# A helical minibinder against a nucleotidyltransferase domain

The starting design is a 92-residue minibinder that lays its second and third helices against a bacterial polymerase beta nucleotidyltransferase domain-containing protein. All structures and binding effects here come from computation, and none from the bench.

Target: MDISKCANYLKDKEKRKIWEREKIRRKAMAKLSLLNKILSNFSEVKKAYIFGSIIKEGKFRENSDIDIALEGKVKGDYFLIWSELEEKLNEGVDLRILNSGVTSQIIKKEGKLIYERRN

Starting design: NENEEKAEEIKEFFKKFMEKDGKEEIDEIRKKLKNKGQRMILNKFLAAMPKHFEKIVNKLKKGKESFEDVLERLKEMIENLAEFLERLKKAI

This is the structural model for those sequences.
Amino acid sequence: MDISKCANYLKDKEKRKIWEREKIRRKAMAKLSLLNKILSNFSEVKKAYIFGSIIKEGKFRENSDIDIALEGKVKGDYFLIWSELEEKLNEGVDLRILNSGVTSQIIKKEGKLIYERRN
Amino acid sequence: NENEEKAEEIKEFFKKFMEKDGKEEIDEIRKKLKNKGQRMILNKFLAAMPKHFEKIVNKLKKGKESFEDVLERLKEMIENLAEFLERLKKAI
Repeated sequence: MDISKCANYLKDKEKRKIWEREKIRRKAMAKLSLLNKILSNFSEVKKAYIFGSIIKEGKFRENSDIDIALEGKVKGDYFLIWSELEEKLNEGVDLRILNSGVTSQIIKKEGKLIYERRN
Repeated sequence: NENEEKAEEIKEFFKKFMEKDGKEEIDEIRKKLKNKGQRMILNKFLAAMPKHFEKIVNKLKKGKESFEDVLERLKEMIENLAEFLERLKKAI
């Protein structure tokens, strides 16, 4: 058995797995175009960021949650927004509210701003 | 394992809290809500909350988040619940 041929086979198999995950990730990203319509119904939502596997090539899987972080005085709407997002996107969502903490600063720095309320 | 035991303890705590303290406050608010839309919003909230609570607890069970991180998220969820109920009380 040719060691080089086996190595190429395994490398190609891994590339196909990454490509399939990218297909899934891109399909989920396309659904996020609905965020503007969904979040505009919640007047206290100022901004929304996506972060985590949804914005990382090859990391988002079929059963992954879309990580979303909200800026605004939205504590009272938190569960309603979460439910609406999952229902309308037909995707699992992990919803957070941004605060002054380190994790929120990292999300703002490394995440992607995908909604900002116009005023 | 330890994460699974902690996850089950958290689930039991939340279940007991909702069945005793949470239920009493929610039932009192429901009696005073006369607006159909507000009652529907309350019912949608109550249906969604257990699902999202379980999602966070499962992250501990799967080892994706630490116990400390999960506790902080659950504290925030309790604060979000309190804020929701206070807004409904003010609408009465």

The binder mostly covers a helical stretch of the target. Its Phe45, Met49, His52 and Met77 gather around target Phe79, with His52 also reaching Trp82, while its Ile41 and Lys44 rest on target Leu80. Around this greasy center, binder lysines and arginines pair with the target's acidic residues.

## The face around target Phe79

What happens if helix 3 offers a charge to this ring, with p.Met77Lys?

Prediction: affinity decreases sharply. Binder Met77 lies against target Phe79, whereas the lysine mutant has no reliable modelled pose. Burying a charge in place of a nonpolar side chain is probably too costly.

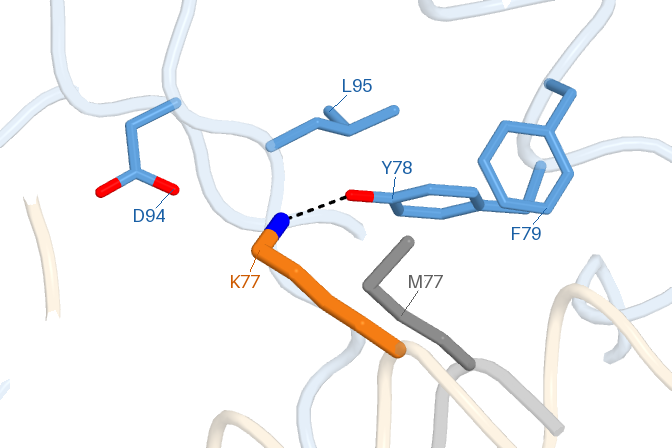
The p.Met77Lys swap near target Tyr78, Phe79, Asp94 and Leu95, with the old side chain gray, the new one orange and the target's residues blue. Only one of the repeated predictions is pictured each time, with dashes for its possible hydrogen bonds; the text goes by what most predictions agree on, which may be fewer bonds.

How about an aromatic neighbor for the same ring, from p.Met49Phe in helix 2?

Prediction: the swap is neutral. Either side chain touches target Phe79, and although a few contacts elsewhere lapse, the two seem to be comparable hydrophobic partners.

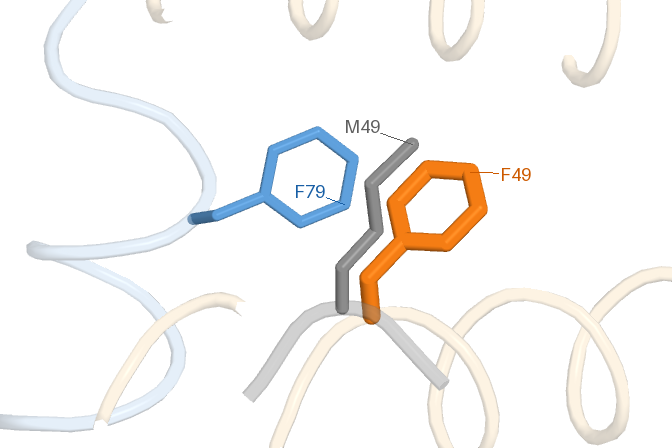
The p.Met49Phe swap beside target Phe79.

What does p.Asn80Tyr do in helix 3?

Prediction: affinity increases greatly, and this mutant becomes the best design so far. The asparagine meets target Lys75 and Tyr78. Tyrosine keeps both and extends to Phe79 and Ile97, while binder Glu79 now leans on target Lys75. The ring likely fills a largely nonpolar space that the small amide leaves open.

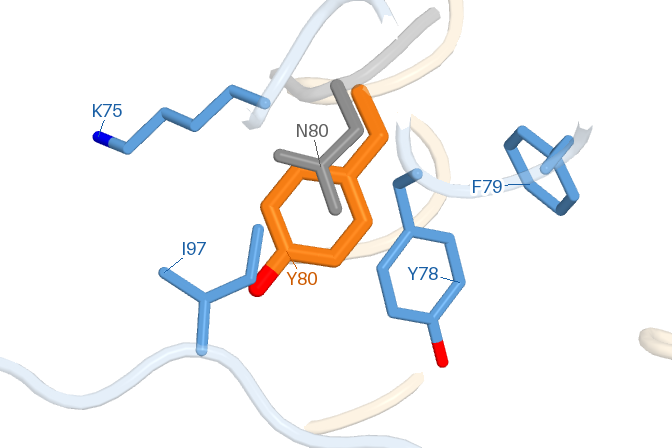
The p.Asn80Tyr swap among target Lys75, Tyr78, Phe79 and Ile97.

With Tyr80 in place, how does p.Phe45Tyr fare in helix 2?

Prediction: it scores level with the best design so far. Phenylalanine contacts target Phe79, and tyrosine adds Leu80, while binder His52 gains a hydrogen bond to target Glu86. Extra contacts need not bring a predicted gain, and Phe45 stays.

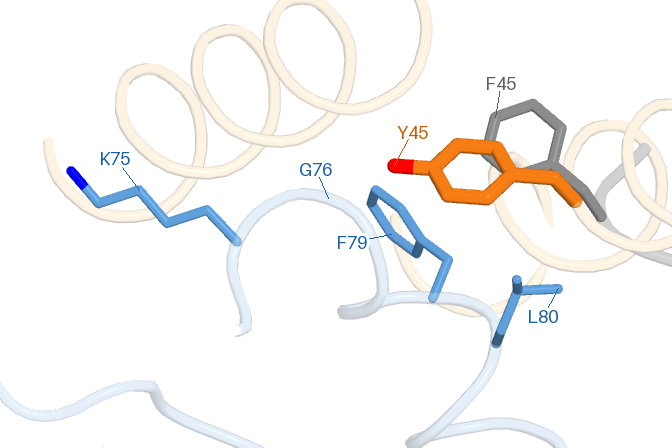
The p.Phe45Tyr swap near target Phe79 and Leu80.

And if a flexible chain replaces a ring in helix 2, through p.His52Met?

Prediction: affinity is essentially unchanged. Methionine covers target Phe79 and Trp82 just as histidine does, suggesting that a ring is not essential for this packing. His52 remains.

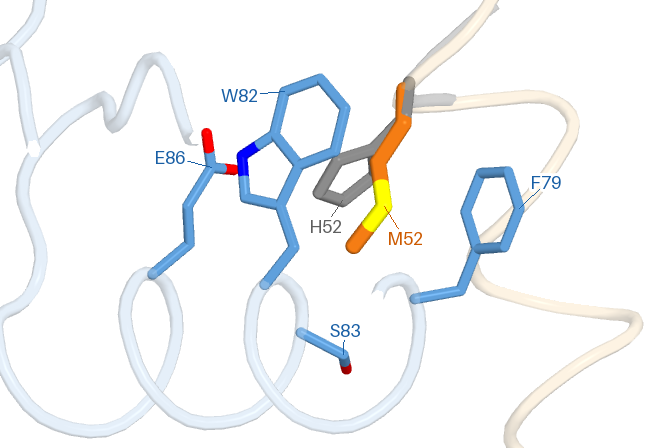
The p.His52Met swap near target Phe79, Trp82, Ser83 and Glu86.

## The patch between target Lys75 and Ile97

What does a larger ring system, p.Tyr80Trp, do here?

Prediction: the mutant is expected to be a much weaker binder. Tryptophan retains target Lys75, Tyr78 and Ile97 but loses Phe79, and binder Glu79 gives up its packing and salt bridge with target Lys75. The bulkier indole may not settle into the space that tyrosine occupies.

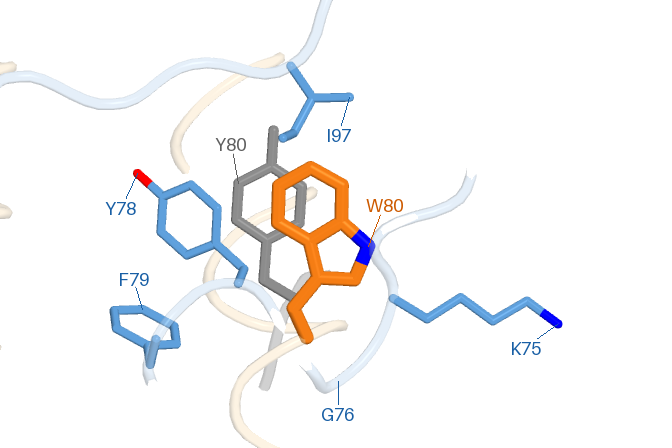
The p.Tyr80Trp swap among target Lys75, Tyr78, Phe79 and Ile97.

What about a compact, branched side chain, with p.Tyr80Ile?

Prediction: it scores far below the tyrosine design. Isoleucine touches target Lys75, Tyr78 and Phe79 but no longer Ile97, and binder Glu79 again parts from target Lys75. It seems too short to span the patch.

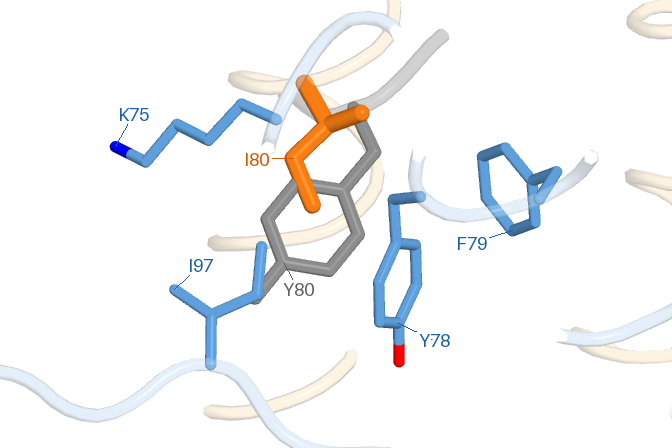
The p.Tyr80Ile swap with target Lys75, Tyr78, Phe79 and Ile97.

Suppose only the hydroxyl goes, as in p.Tyr80Phe?

Prediction: the swap is deleterious, though less so than the previous two. Phenylalanine keeps all of tyrosine's packing partners, while farther away binder Lys59 loses its salt bridge to target Asp65. The hydroxyl appears to matter, but these contacts do not show why.

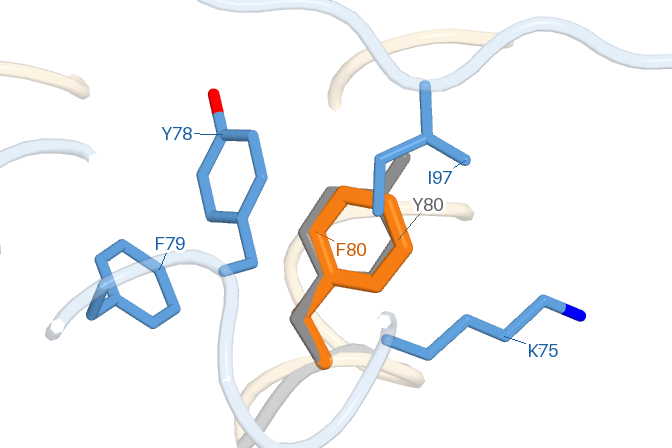
The p.Tyr80Phe swap beside target Lys75, Tyr78, Phe79 and Ile97.

How does a helix-friendly aliphatic residue do, with p.Tyr80Leu?

Prediction: affinity decreases steeply. Tyrosine's reach from target Lys75 to Ile97 gives way to a complex that cannot be placed with confidence. Taken together, these mutants suggest that shape and length matter here beyond hydrophobicity alone. Tyr80 is retained.

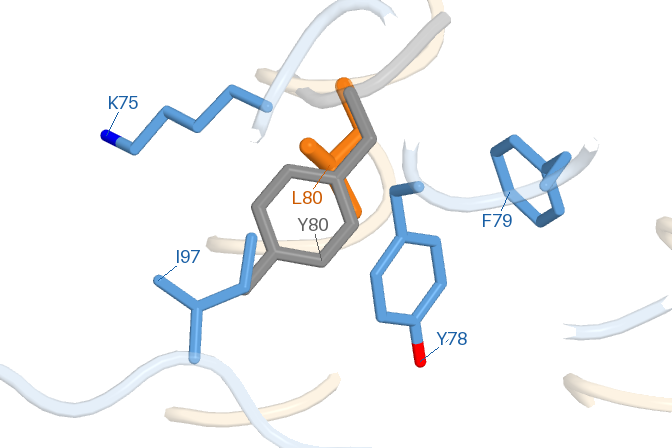
The p.Tyr80Leu swap near target Lys75, Tyr78, Phe79 and Ile97.

## The polar rim and outlying positions

What follows from removing a helix 3 charge with p.Arg73Gln?

Prediction: the effect is neutral. Arginine forms a salt bridge with target Asp94 but also sits near the like-charged Arg96, whereas glutamine makes no lasting target contact. The lost attraction and the relieved repulsion may cancel, and Arg73 stays.

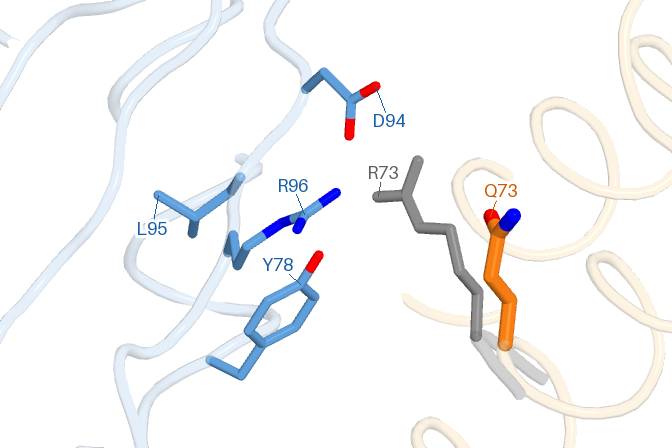
The p.Arg73Gln swap near target Asp94 and Arg96.

What about p.Lys11Arg, over in helix 1?

Prediction: affinity increases, making this the best design so far. Neither side chain keeps contact with the target, so the interface does not explain the gain. An effect on the binder's own fold is possible but unproven.

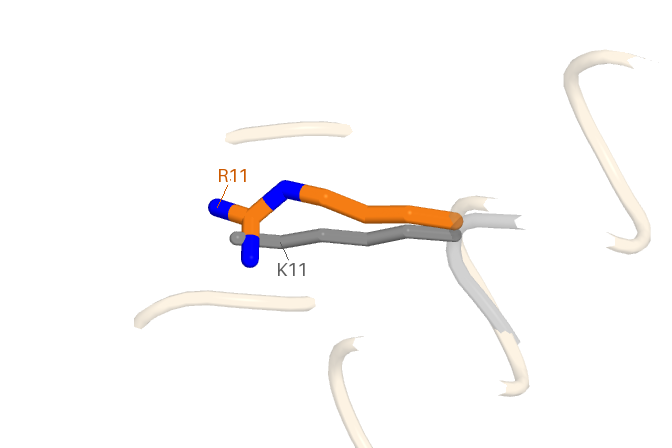
The p.Lys11Arg swap, with no target residue close enough to be drawn.

Carrying Arg11 and Tyr80, how does the design respond to p.Arg87Met late in helix 3?

Prediction: a weaker binder is expected. Arginine's salt bridge to target Asp77 is replaced by methionine resting on Gly76. Helix 2 also loses contacts, including a hydrogen bond that binder His52 makes to target Tyr78 in the best design so far. The charge pair plausibly holds this edge in position.

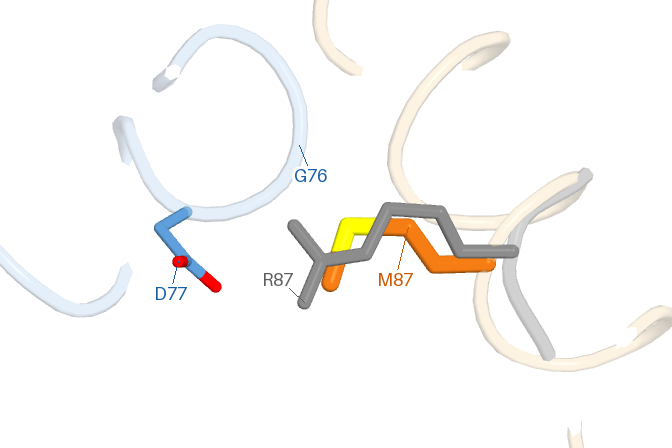
The p.Arg87Met swap beside target Gly76 and Asp77.

One turn earlier, what does p.Glu83Trp do?

Prediction: it is strongly deleterious. Both residues lie against target Lys75, but with tryptophan, binder Ala48 leaves target Phe79 and Trp82, and binder Lys51 leaves Trp82. Binder Arg73 gains a hydrogen bond to the backbone of target Leu95. The bulk may shift the whole binder, and losing an acid near a lysine may add to the cost.

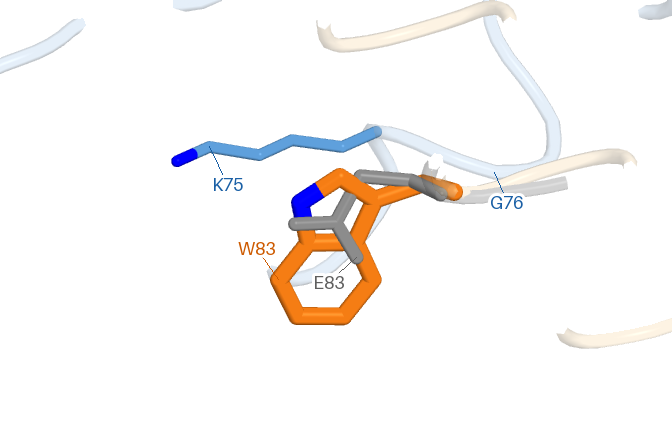
The p.Glu83Trp swap beside target Lys75 and Gly76.

## The surface around target Trp82, and beyond

How much does one methyl group in helix 2 count, as in p.Ala48Gly?

Prediction: the mutant scores below the best design so far. Alanine nestles against target Phe79 and Trp82, while glycine only grazes Ser83. Binder Phe45, Lys51 and His52 lose contacts too, though others form. Glycine probably leaves a gap, and it also tends to destabilize helices.

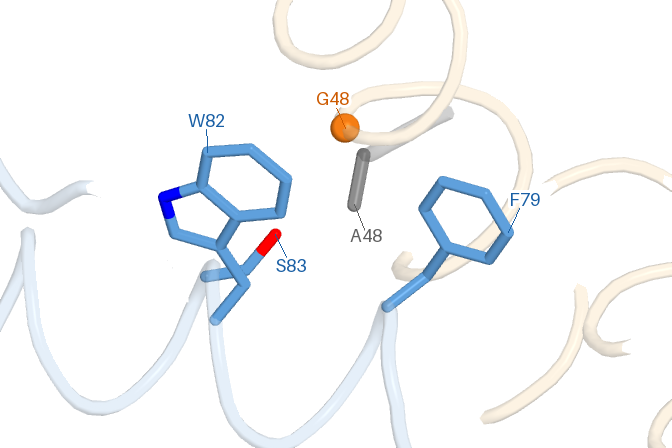
The p.Ala48Gly swap near target Phe79, Trp82 and Ser83.

One turn along, what comes of p.His52Tyr?

Prediction: the swap is beneficial, and Tyr52 joins the best design so far. Both residues hydrogen-bond to target Tyr78 and pack against Tyr78, Phe79 and Trp82. Unchanged partners leave the cause open, but the larger ring may fit this aromatic cluster more closely than histidine or, earlier, methionine.

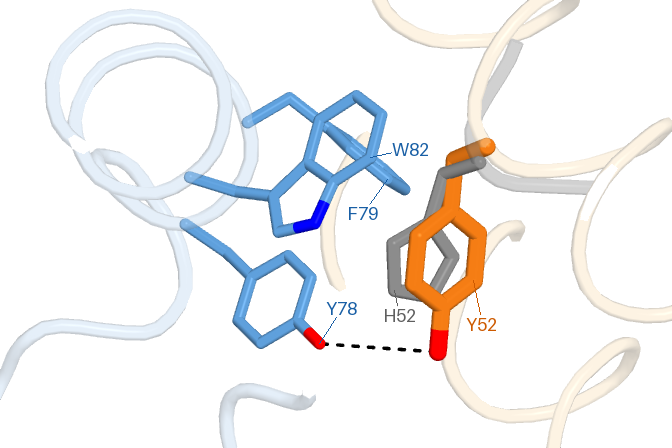
The p.His52Tyr swap among target Tyr78, Phe79 and Trp82.

Away from the contact face, what does p.Leu71Lys do in helix 3?

Prediction: affinity barely moves. Neither residue holds a target contact, which may be why the charge is tolerated here. Leu71 is kept.

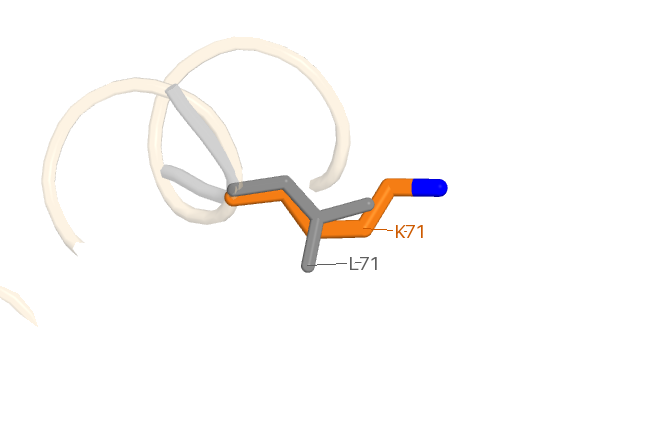
The p.Leu71Lys swap, with no target residue near enough to be drawn.

Back in helix 2, what happens when p.Met49Glu introduces an acid?

Prediction: affinity decreases. Glutamate still touches target Phe79, but binder Ile41 loses target Leu80, binder Ala48 loses target Trp82, and binder Arg87 loses its hydrogen bond to the backbone of target Gly76. Since phenylalanine is tolerated here, the likely problem is a carboxylate against a nonpolar surface.

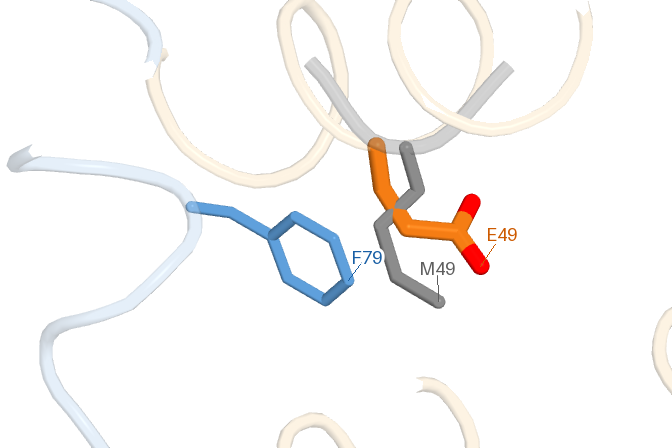
The p.Met49Glu swap beside target Phe79.

## What the target asks of a binder

The best design overall combines p.Asn80Tyr, p.Lys11Arg and p.His52Tyr. It is predicted to bind far more strongly than the start, with a confidently modelled interface.

Final design: NENEEKAEEIREFFKKFMEKDGKEEIDEIRKKLKNKGQRMILNKFLAAMPKYFEKIVNKLKKGKESFEDVLERLKEMIEYLAEFLERLKKAI

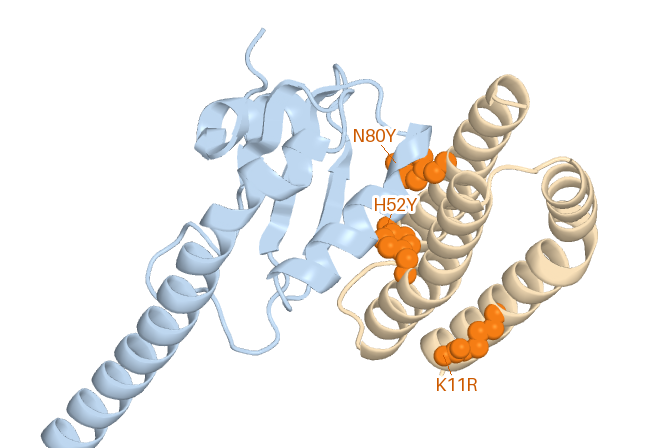
The final complex, with the target pale blue, the binder pale orange and the side chains that differ from the start as orange spheres.

The predictions favor a snug, uncharged cover over target Tyr78, Phe79 and Trp82. Binder position 80 gives the largest gain, and tyrosine, spanning target Lys75 to Ile97, beats every alternative tried. Tyrosine is also preferred at binder position 52. Around these, the binder does well with alanine at 48, methionine at 77, methionine or phenylalanine at 49, and phenylalanine or tyrosine at 45.

At the rim, the predictions favor keeping binder Arg87 opposite target Asp77, and binder Glu83 beside target Lys75. Binder Lys44, Lys55 and Lys59 also pair with target acids, though their value is untested, while the charge of binder Arg73 appears dispensable. Binder Arg11 helps for reasons the contacts leave unexplained.

The changes to avoid in the binder are lysine at 77 or glutamate at 49, which put charge against target Phe79, tryptophan at 80 or 83, aliphatic residues at 80, methionine at 87 and glycine at 48.